Antibody variants against a Geomicrobium acetyltransferase

The target is a GNAT family acetyltransferase, or possibly one domain of it, from an unclassified Geomicrobium. The site includes helix residues W96, D99, Y100, Q103, R158 and R159, and loop residues L104, P105, K107, Y109, W161, G162 and K163.

Target sequence: MKMTPIHNEDENEVITFLLASTWPFHRSVSSSDEEYRKVFQSFYMNRNNQAFWIENDAEKVGLLVIEDINDDIPFIDMRLAERFRGQGLGKQCLHWATDYIFQLPQKKYRIEGHTKVANIAMRKTFHACGYVKEGYFRDAWENSDGSLEDCLCYAFIRRDWGKDTPTPLPVDELPF

The binder is an antibody Fv whose heavy chain (HC) and light chain (LC) are each numbered sequentially.

Starting sequences: VH: EVQLQQSGPELVQPGASVKISCKTSGYTFTNPSMHWVKQSHGKSLEWIGGIFLLINFISYKQSFKDKATLTVDKSSSTAYMELNSLTSEDSAVYYCATTELYYWGQGTLVTVSA VL: DILLTQSPAILSVSPGERVSFSCRASQSVRTDLHWFQQRINGSPRLLIEYASYLASGIPSRFSGSGSGTDFTLTINSVESEDIADYYCQQDYTFPWTFGSGTKLEIK

Modelled complex:
Amino acid sequence: MKMTPIHNEDENEVITFLLASTWPFHRSVSSSDEEYRKVFQSFYMNRNNQAFWIENDAEKVGLLVIEDINDDIPFIDMRLAERFRGQGLGKQCLHWATDYIFQLPQKKYRIEGHTKVANIAMRKTFHACGYVKEGYFRDAWENSDGSLEDCLCYAFIRRDWGKDTPTPLPVDELPF
Amino acid sequence: EVQLQQSGPELVQPGASVKISCKTSGYTFTNPSMHWVKQSHGKSLEWIGGIFLLINFISYKQSFKDKATLTVDKSSSTAYMELNSLTSEDSAVYYCATTELYYWGQGTLVTVSA
Amino acid sequence: DILLTQSPAILSVSPGERVSFSCRASQSVRTDLHWFQQRINGSPRLLIEYASYLASGIPSRFSGSGSGTDFTLTINSVESEDIADYYCQQDYTFPWTFGSGTKLEIK
């Protein structure tokens, strides 16, 4: 598995990739070429983000975006084309992204990822990679039709990097 | 369990080169950073450098920049350090360590005979 | 380069005593200061990471404190197995550096 940076000249290829699958658990989903061109500039080419092709066996299988890469706490957004889902590629990508972020010259101490409660596959991927479920957010995800869904926050702290067991959450030790 | 196994002791002549290996096993991440540390007899620990493969970056302490060369063979999960132009001051135990020095090898004794 | 100054160079104690090790950085390393133990003929072993967090498998008699430039490692009640050299190390900025070490001895 290899991650290849996305540049401005990749715009048409990225839009074709996005139009070729359905994305039930991601924001900014569209069937419109014009809408995806706006997303490409505002999200994939955003100066505060770093975007990559996810490649497996020389094939482009997904997209990885590290959001807020210049800030203290980056976020991970990842998606796989439908035919590549359920094959363990998400776990490999998340491991790679975690190692990449913690090797950056500007030292990071925490990584976050948010997902819908209904996104069982992504929840399993976070868990398998040692990410800790730190938050349950009621009505935190607004769909394009205006409906609201619950969201989860998973996080990985630098103290856990390269270790077998995550640092426990002390929530039960707090009075409120 | 993460384990780092280093190559055995080296007895070499002044002016020669030596290449020390460090094989990793049991690691849960695919691309760790790898570091090397020198310890001369009766002296403190000295960081030589580290290789950060995912960002294509190698950092050396300035005093080792022309002395040491760090490489990694991903296919064998083995890190290497080559020391060139050896002198008696290079006689030391050399350690490899991974992931910000969490796990250490057993050390490799290098002796440069007069 | 960030210079880490450890004091004293040698601590001589009796079993059961409380001891403290000092590490001073020439400039702030925030909390990116770690403590290692090295027994005779052994590799360094991580004791305390990020100034105050006990590494896995390390006895609770060890503790660490400090931030910025002044850091302390404490052994609440020294045991014979604690006889070793102790090093502080910073990884806040390159090059990474170690202190000169403090040797713990039995009287």
């Amino acid at each position: 598995m290899k991650m290849t940076p996305i540049h401005n000249e990749d715009e048409n290829e990225v839009i074709t990739f996005l139009l070729a699958s359905t994305w039930p658990f991601h924001r900014s989903v569209s069937s419109s070429d014009e809408e995806y061109r706006k997303v490409f500039q505002s999200f994939y080419m955003n100066r505060n983000n770093q975007a990559f092709w996810i490649e497996n066996d020389a094939e482009k299988v997904g997209l990885l975006v590290i959001e807020d890469i210049n800030d203290d706490i980056p976020f991970i957004d990842m998606r796989l084309a439908e035919r590549f889902r359920g094959q363990g590629l998400g776990k490999q990508c998340l491991h790679w992204a975690t190692d990449y972020i913690f090797q950056l010259p500007q030292k990071k101490y925490r990584i976050e990822g948010h997902t819908k409660v209904a996104n069982i596959a992504m929840r399993k991927t976070f868990h398998a990679c040692g990410y800790v479920k730190e938050g349950y957010f009621r009505d935190a995800w607004e769909n394009s039709d205006g409906s609201l869904e619950d969201c989860l926050c998973y996080a990985f702290i630098r103290r856990d990097w390269g270790k077998d067991t995550p640092t426990p959450l002390p929530v039960d030790e707090l009075p409120f | 369990e993460v384990q780092l196994q280093q190559s055995g002791p080296e007895l070499v002549q002044p002016g020669a080169s030596v290449k020390i290996s460090c094989k990793t096993s049991g690691y849960t991440f695919t691309n760790p950073s790898m570091h090397w540390v020198k310890q001369s007899h009766g002296k403190s620990l000295e960081w030589i450098g580290g290789i950060f493969l995912l960002i294509n970056f190698i950092s050396y302490k300035q005093s080792f920049k022309d002395k040491a060369t760090l490489t990694v063979d991903k296919s064998s999960s083995t890190a290497y350090m080559e020391l060139n132009s050896l002198t008696s001051e290079d006689s030391a135990v050399y350690y490899c360590a991974t992931t910000e020095l969490y796990y250490w090898g057993q050390g490799t004794l290098v002796t440069v005979s007069a | 380069d960030i210079l880490l100054t450890q004091s004293p160079a040698i601590l001589s104690v009796s079993p059961g005593e409380r001891v403290s090790f000092s590490c001073r950085a020439s400039q702030s390393v925030r909390t990116d200061l770690h403590w290692f133990q090295q027994r005779i003929n052994g590799s360094p072993r991580l004791l305390i990471e990020y100034a105050s967090y006990l590494a896995s498998g390390i006895p609770s008699r060890f503790s660490g404190s400090g931030s910025g430039t002044d850091f302390t490692l404490t052994i609440n009640s020294v045991e014979s197995e604690d006889i070793a050299d102790y090093y502080c190390q910073q990884d806040y900025t390159f090059p990474w550096t170690f202190g000169s070490g403090t040797k713990l001895e039995i009287k």

Every structure and binding outcome here is computed, and none is measured. Each variant is compared with the parent, the best design up to that point.

The HC L54S/LC Y53E variant and the parent are predicted to bind about equally: true or false? False; the variant is predicted to bind worse, and the parent stays. HC L54, in CDR-H2, lies against target W96, D99, Y100 and Q103, whereas serine keeps only D99, to which it hydrogen-bonds. LC E53 adds a salt bridge to the tyrosine's contact with target R159. The new polar bonds may not repay the lost hydrophobic cover.

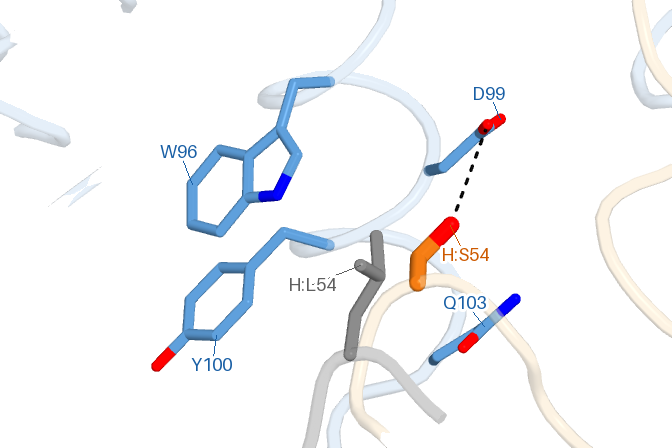
HC L54S is shown with target W96, D99, Y100 and Q103, with the old side chain gray, the new one orange and target residues blue. Each close-up shows one of several predicted models, with close polar atoms joined by dashes; the description keeps to bonds found in a majority of the models.

What happens to binding when HC N31S/S33P/T99N is introduced? Predicted binding increases, and this variant becomes the parent. In CDR-H1, HC S31 keeps the backbone hydrogen bond to target Q103, while HC P33 rests on target Q103 and W161, where serine made no lasting contact. HC T30 also reaches target W96. HC N99 only grazes target W161, which threonine packed against. The proline's new packing is a plausible cause, though no swap is tested alone.

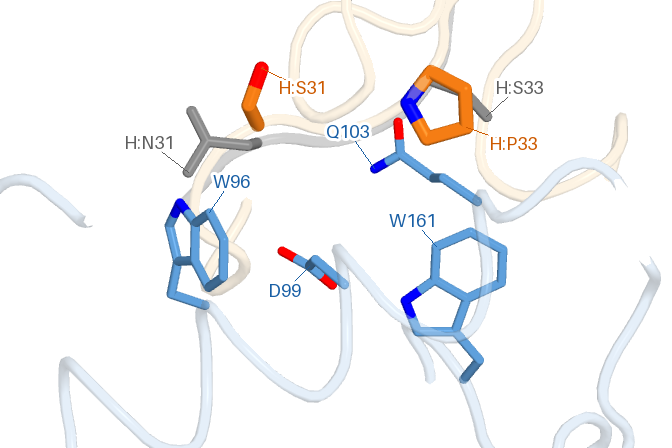
HC N31S and S33P are shown with target W96, D99, Q103 and W161.

In what direction, if any, does HC F29L/LC D91E move binding? Downward, in the prediction, so the parent stays. HC L29 keeps the phenylalanine's contacts with target D99 and W161 and adds G162. LC E91 retains the salt bridge and backbone hydrogen bond to target K107, but LC D32 stops packing against target Y109. The longer acid may disturb its surroundings, although such similar contacts explain little.

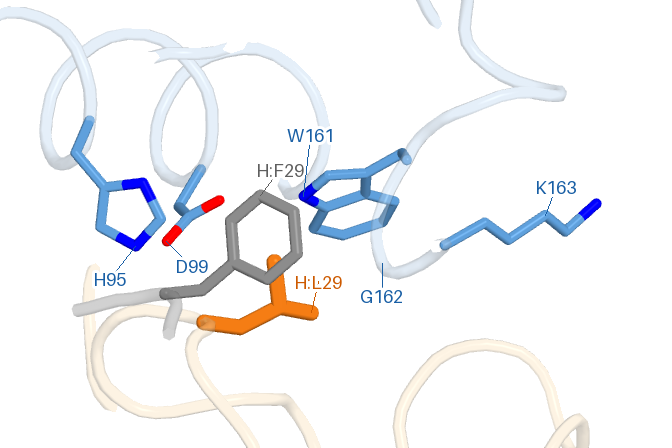
HC F29L is shown with target H95, D99, W161, G162 and K163.

Does binding survive HC P33K/Y103T/LC Y50H intact? No, it is predicted to weaken greatly, and the parent stays. In the parent, HC P33 sits against target Q103 and W161, HC Y103 hydrogen-bonds to the backbone of target G162, and LC Y50 leans on target R159. The variant cannot be placed reliably on the target, so its contacts are unknown. A long, charged lysine may fit poorly in the proline's place, but any of the swaps could be responsible.

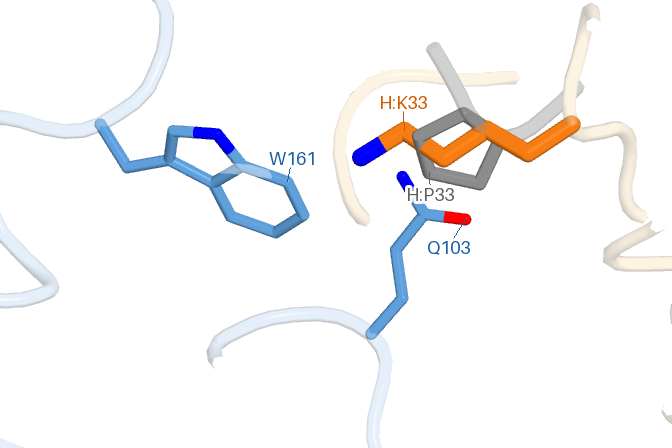
HC P33K is shown with target Q103 and W161.

Is the target bound less tightly after HC T28S/F29M? No, it is predicted to be bound about as tightly, and the parent is kept. HC S28 makes a backbone hydrogen bond to target H95, which threonine only brushed. HC M29 covers target D99 and W161 as phenylalanine did, suggesting that a flexible hydrophobic side chain can stand in for the ring.

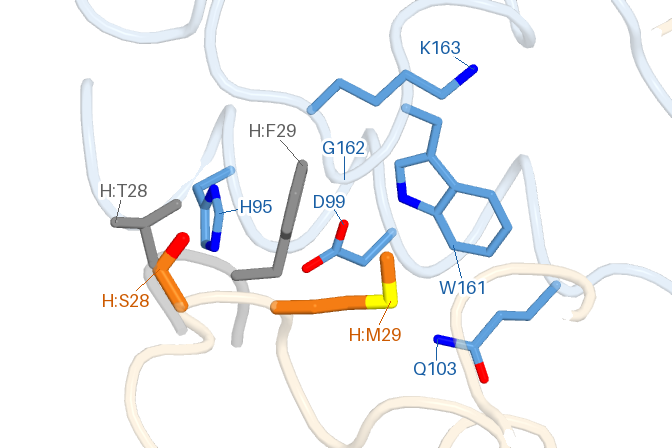
HC F29M and T28S are shown with target H95, D99, Q103, W161, G162 and K163.

Does HC Y27F/F29L enhance binding? No, predicted binding is essentially unaltered, and the parent is kept. HC F27 gives up the tyrosine's faint contact with target D99 and W161, while HC L29 again touches both, plus G162. HC T30 trades packing on target W96 for a backbone hydrogen bond to Q103, and HC Y103 loses its bond to target G162. Leucine seems tolerable here, which casts suspicion on LC D91E in the earlier pair without proving it responsible.

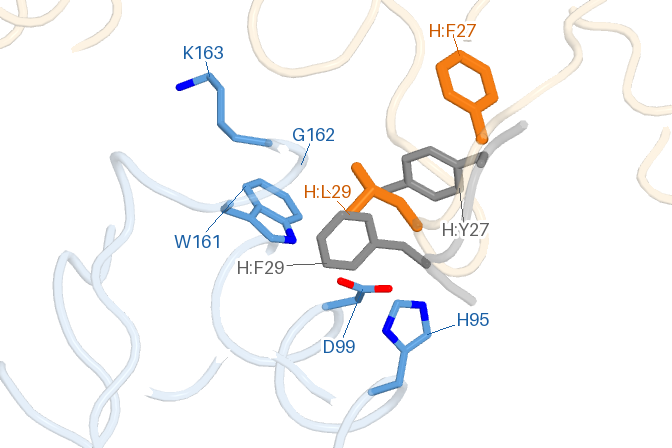
HC F29L and Y27F are shown with target H95, D99, W161, G162 and K163.

The HC L53I/I55V variant and the parent are predicted to bind about equally: true or false? False; the variant is predicted to bind better and becomes the parent. HC position 53 goes from grazing target Q103 to hydrogen-bonding it through the backbone, and HC L54 gains a similar bond. The smaller HC V55 keeps target Y100, Q103 and L104 but releases P105, which HC F57 picks up. Although HC E100 stops packing against target W161, CDR-H2 appears to settle more favorably around target Q103.

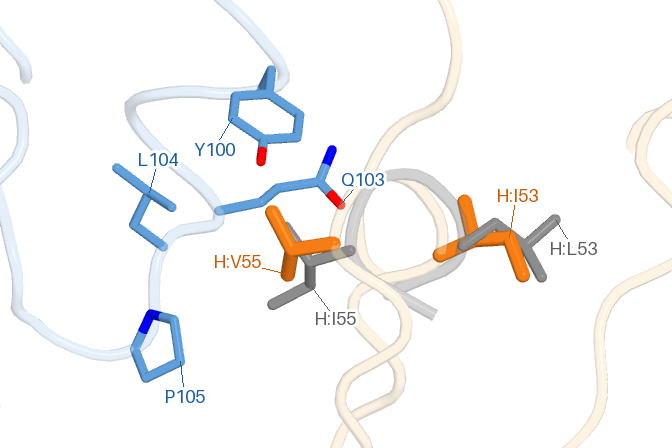
HC I55V and L53I are shown with target Y100, Q103, L104 and P105.

What happens to binding with HC P32H/V55T? Predicted binding increases, making this the new parent. HC H32 lies against target W161, whereas proline only skimmed Q103. HC T55 keeps the valine's packing and hydrogen-bonds to the backbone of target Q103, as suits a similarly shaped residue bearing a hydroxyl. HC S31 gains a hydrogen bond to target D99, HC T30 gains a backbone bond to Q103, and HC E100 returns to W161. HC Y27 and F29 lose contact with target D99 and T98, respectively. Either swap, or both, may supply the gain.

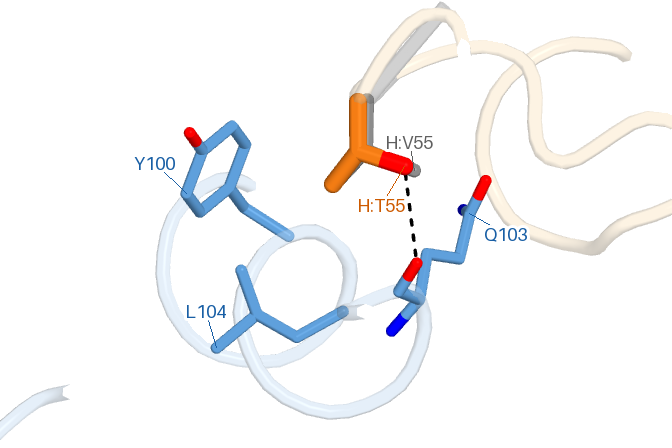
HC V55T is shown with target Y100, Q103 and L104.

Which way, if at all, does HC L54Y/LC Y92F move binding? Sharply downward, by prediction, so the parent stays. HC Y54 still touches target W96 and D99, but hydrogen-bonds to H95 and leaves Y100 and Q103, losing the leucine's backbone bond too. LC F92 packs against target Q106 and forms a backbone-to-backbone bond with K107, where tyrosine made only light contact with K107 and Y109. The ring at HC 54 may be too large for the leucine's niche, though the LC swap could contribute.

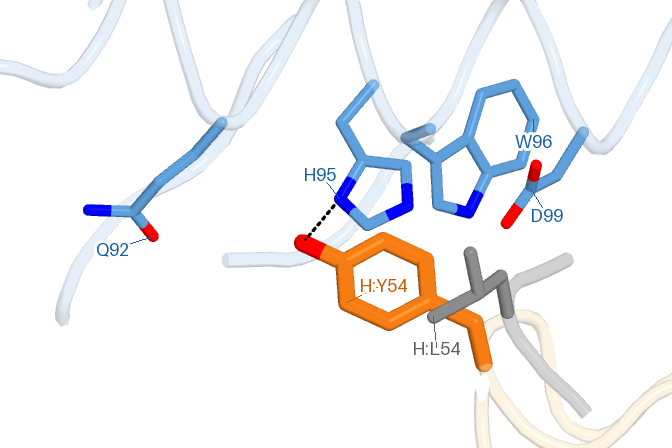
HC L54Y is shown with target Q92, H95, W96 and D99, with the old binder laid onto the new pose.

Does binding come through HC L54V/E100Y intact? No, it is predicted to weaken, and the parent stays. The shorter HC V54 keeps target W96, Y100 and Q103 but loses D99 and the backbone bond to Q103. In CDR-H3, HC E100 forms a salt bridge with target R158 and packs against W161, while tyrosine finds no stable contact. Either loss could account for the decline.

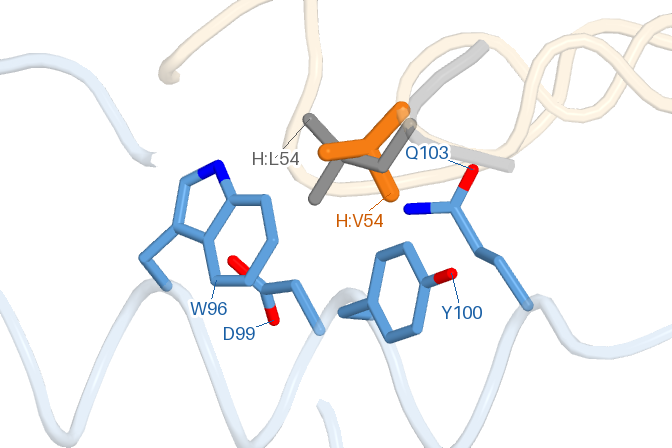
HC L54V is shown with target W96, D99, Y100 and Q103.

Is the target bound less tightly after HC E100R/LC Y50D/Y92M? No, predicted binding is about equal, and the parent is kept. HC R100 forfeits the salt bridge and sits near the like charge of target K163, but it lies along target R158, R159 and W161 and hydrogen-bonds to the backbone of the latter two. LC D50 replaces packing on target R159 with a salt bridge. LC M92, like tyrosine, hardly engages. LC R30 gains a hydrogen bond to target Y109, while LC D91 loses its backbone bond to K107. Gains and losses plausibly cancel.

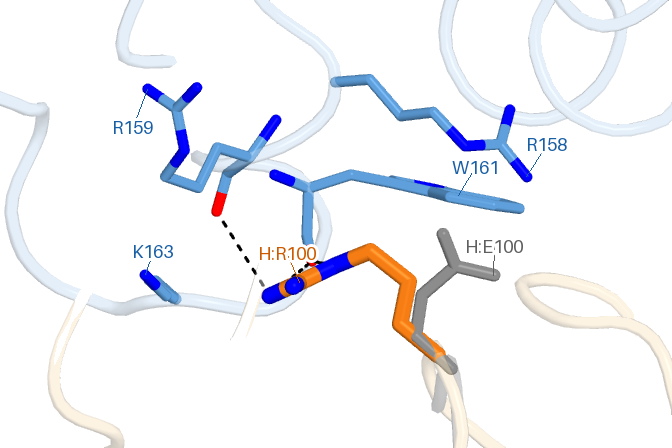
HC E100R is shown with target R158, R159, W161 and K163.

Does LC Y50R/D91S enhance binding? No, predicted binding is about the same, and the parent is kept. LC R50 keeps the tyrosine's contact with target R159 and adds Y109, perhaps offsetting the repulsion between the arginines. LC S91 retains the backbone bond to target K107 and replaces the salt bridge with a hydrogen bond, so a charge there appears dispensable in this pairing.

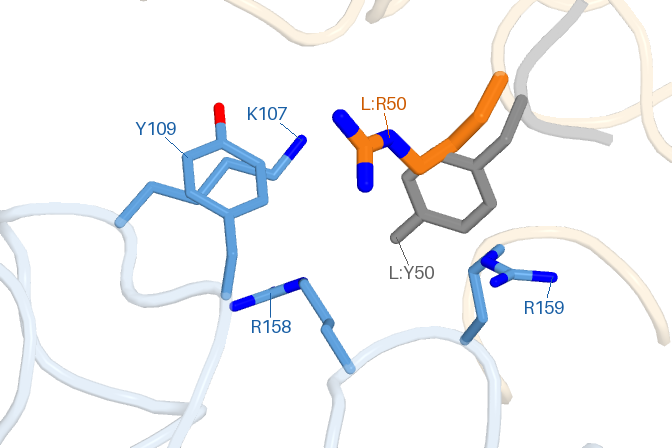
LC Y50R is shown with target K107, Y109, R158 and R159.

The HC F52N/F57Y variant and the parent are predicted to bind about equally: true or false? False; the variant is predicted to bind worse, and the parent stays. HC N52 keeps the phenylalanine's contact with target Q103 and adds a hydrogen bond to its backbone, but HC I53 and L54 lose their own bonds to that residue. HC Y57 only brushes target P105, which phenylalanine packed against, and HC P33 leaves target W161. The new bond seems to come at the expense of the wider fit.

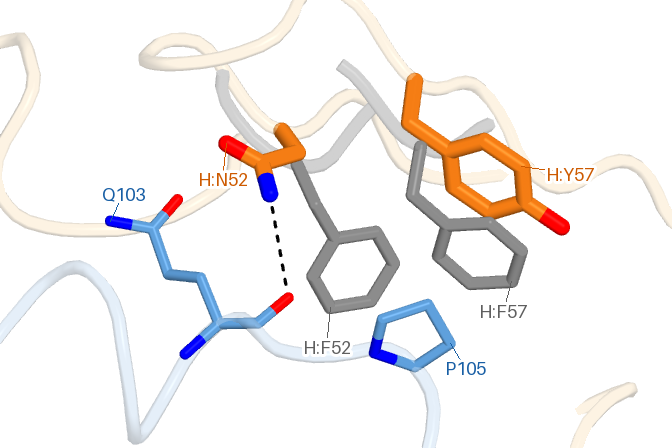
HC F52N and F57Y are shown with target Q103 and P105.

What happens to binding with HC F57M/LC D32Y? Predicted binding decreases, so the parent stays. HC M57 preserves the packing on target P105. LC D32, in CDR-L1, forms a salt bridge with target K107 and both hydrogen-bonds to and packs against Y109, whereas tyrosine merely rests on K107. HC P33 also leaves target W161. New contacts, including a salt bridge from LC R30 to target D72, apparently fail to compensate, and losing the aspartate is the likelier cause.

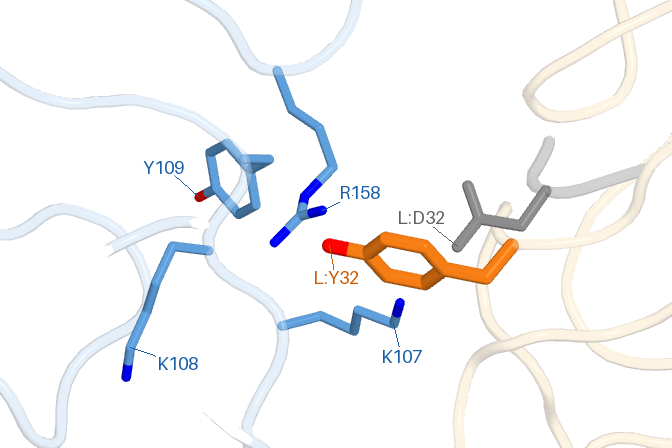
LC D32Y is shown with target K107, K108, Y109 and R158.

The best design overall carries HC N31S/P32H/S33P/L53I/I55T/T99N and an unchanged LC. It is predicted to bind far better than the starting design, with a confidently modelled interface.

Final sequences: VH: EVQLQQSGPELVQPGASVKISCKTSGYTFTSHPMHWVKQSHGKSLEWIGGIFILTNFISYKQSFKDKATLTVDKSSSTAYMELNSLTSEDSAVYYCATNELYYWGQGTLVTVSA VL: DILLTQSPAILSVSPGERVSFSCRASQSVRTDLHWFQQRINGSPRLLIEYASYLASGIPSRFSGSGSGTDFTLTINSVESEDIADYYCQQDYTFPWTFGSGTKLEIK

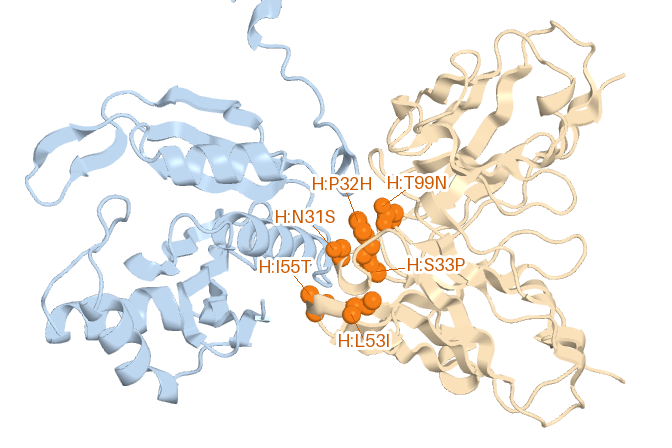
The whole final complex is shown, with the target pale blue, the binder pale orange and side chains that differ from the start as orange spheres.

The predictions favor a binder that wraps CDR-H1 and CDR-H2 around target Q103, with backbone hydrogen bonds from HC 30, 31, 53 and 54. They favor leucine at HC 54 against target W96, D99 and Y100, a small branched residue with a hydroxyl at HC 55, and serine at HC 31 bonding to target D99. Histidine and proline at HC 32 and 33 cover target W161, and phenylalanines at HC 52 and 57 meet target Q103 and P105.

The target's basic residues are matched by acids: HC E100 with target R158, LC D32 and D91 with target K107, and LC E49 with target K163. LC Y50 and Y53 lie against target R159. HC 29 and 100 and LC 50 and 91 accept some alternatives in combination, without predicted gain.

The predictions argue against smaller or bulkier residues at HC 54, tyrosine at LC 32 or HC 100, the HC P33K/Y103T/LC Y50H combination, and new polar bonds that cost existing packing. Because swaps are always tested together, each single-position preference remains an inference.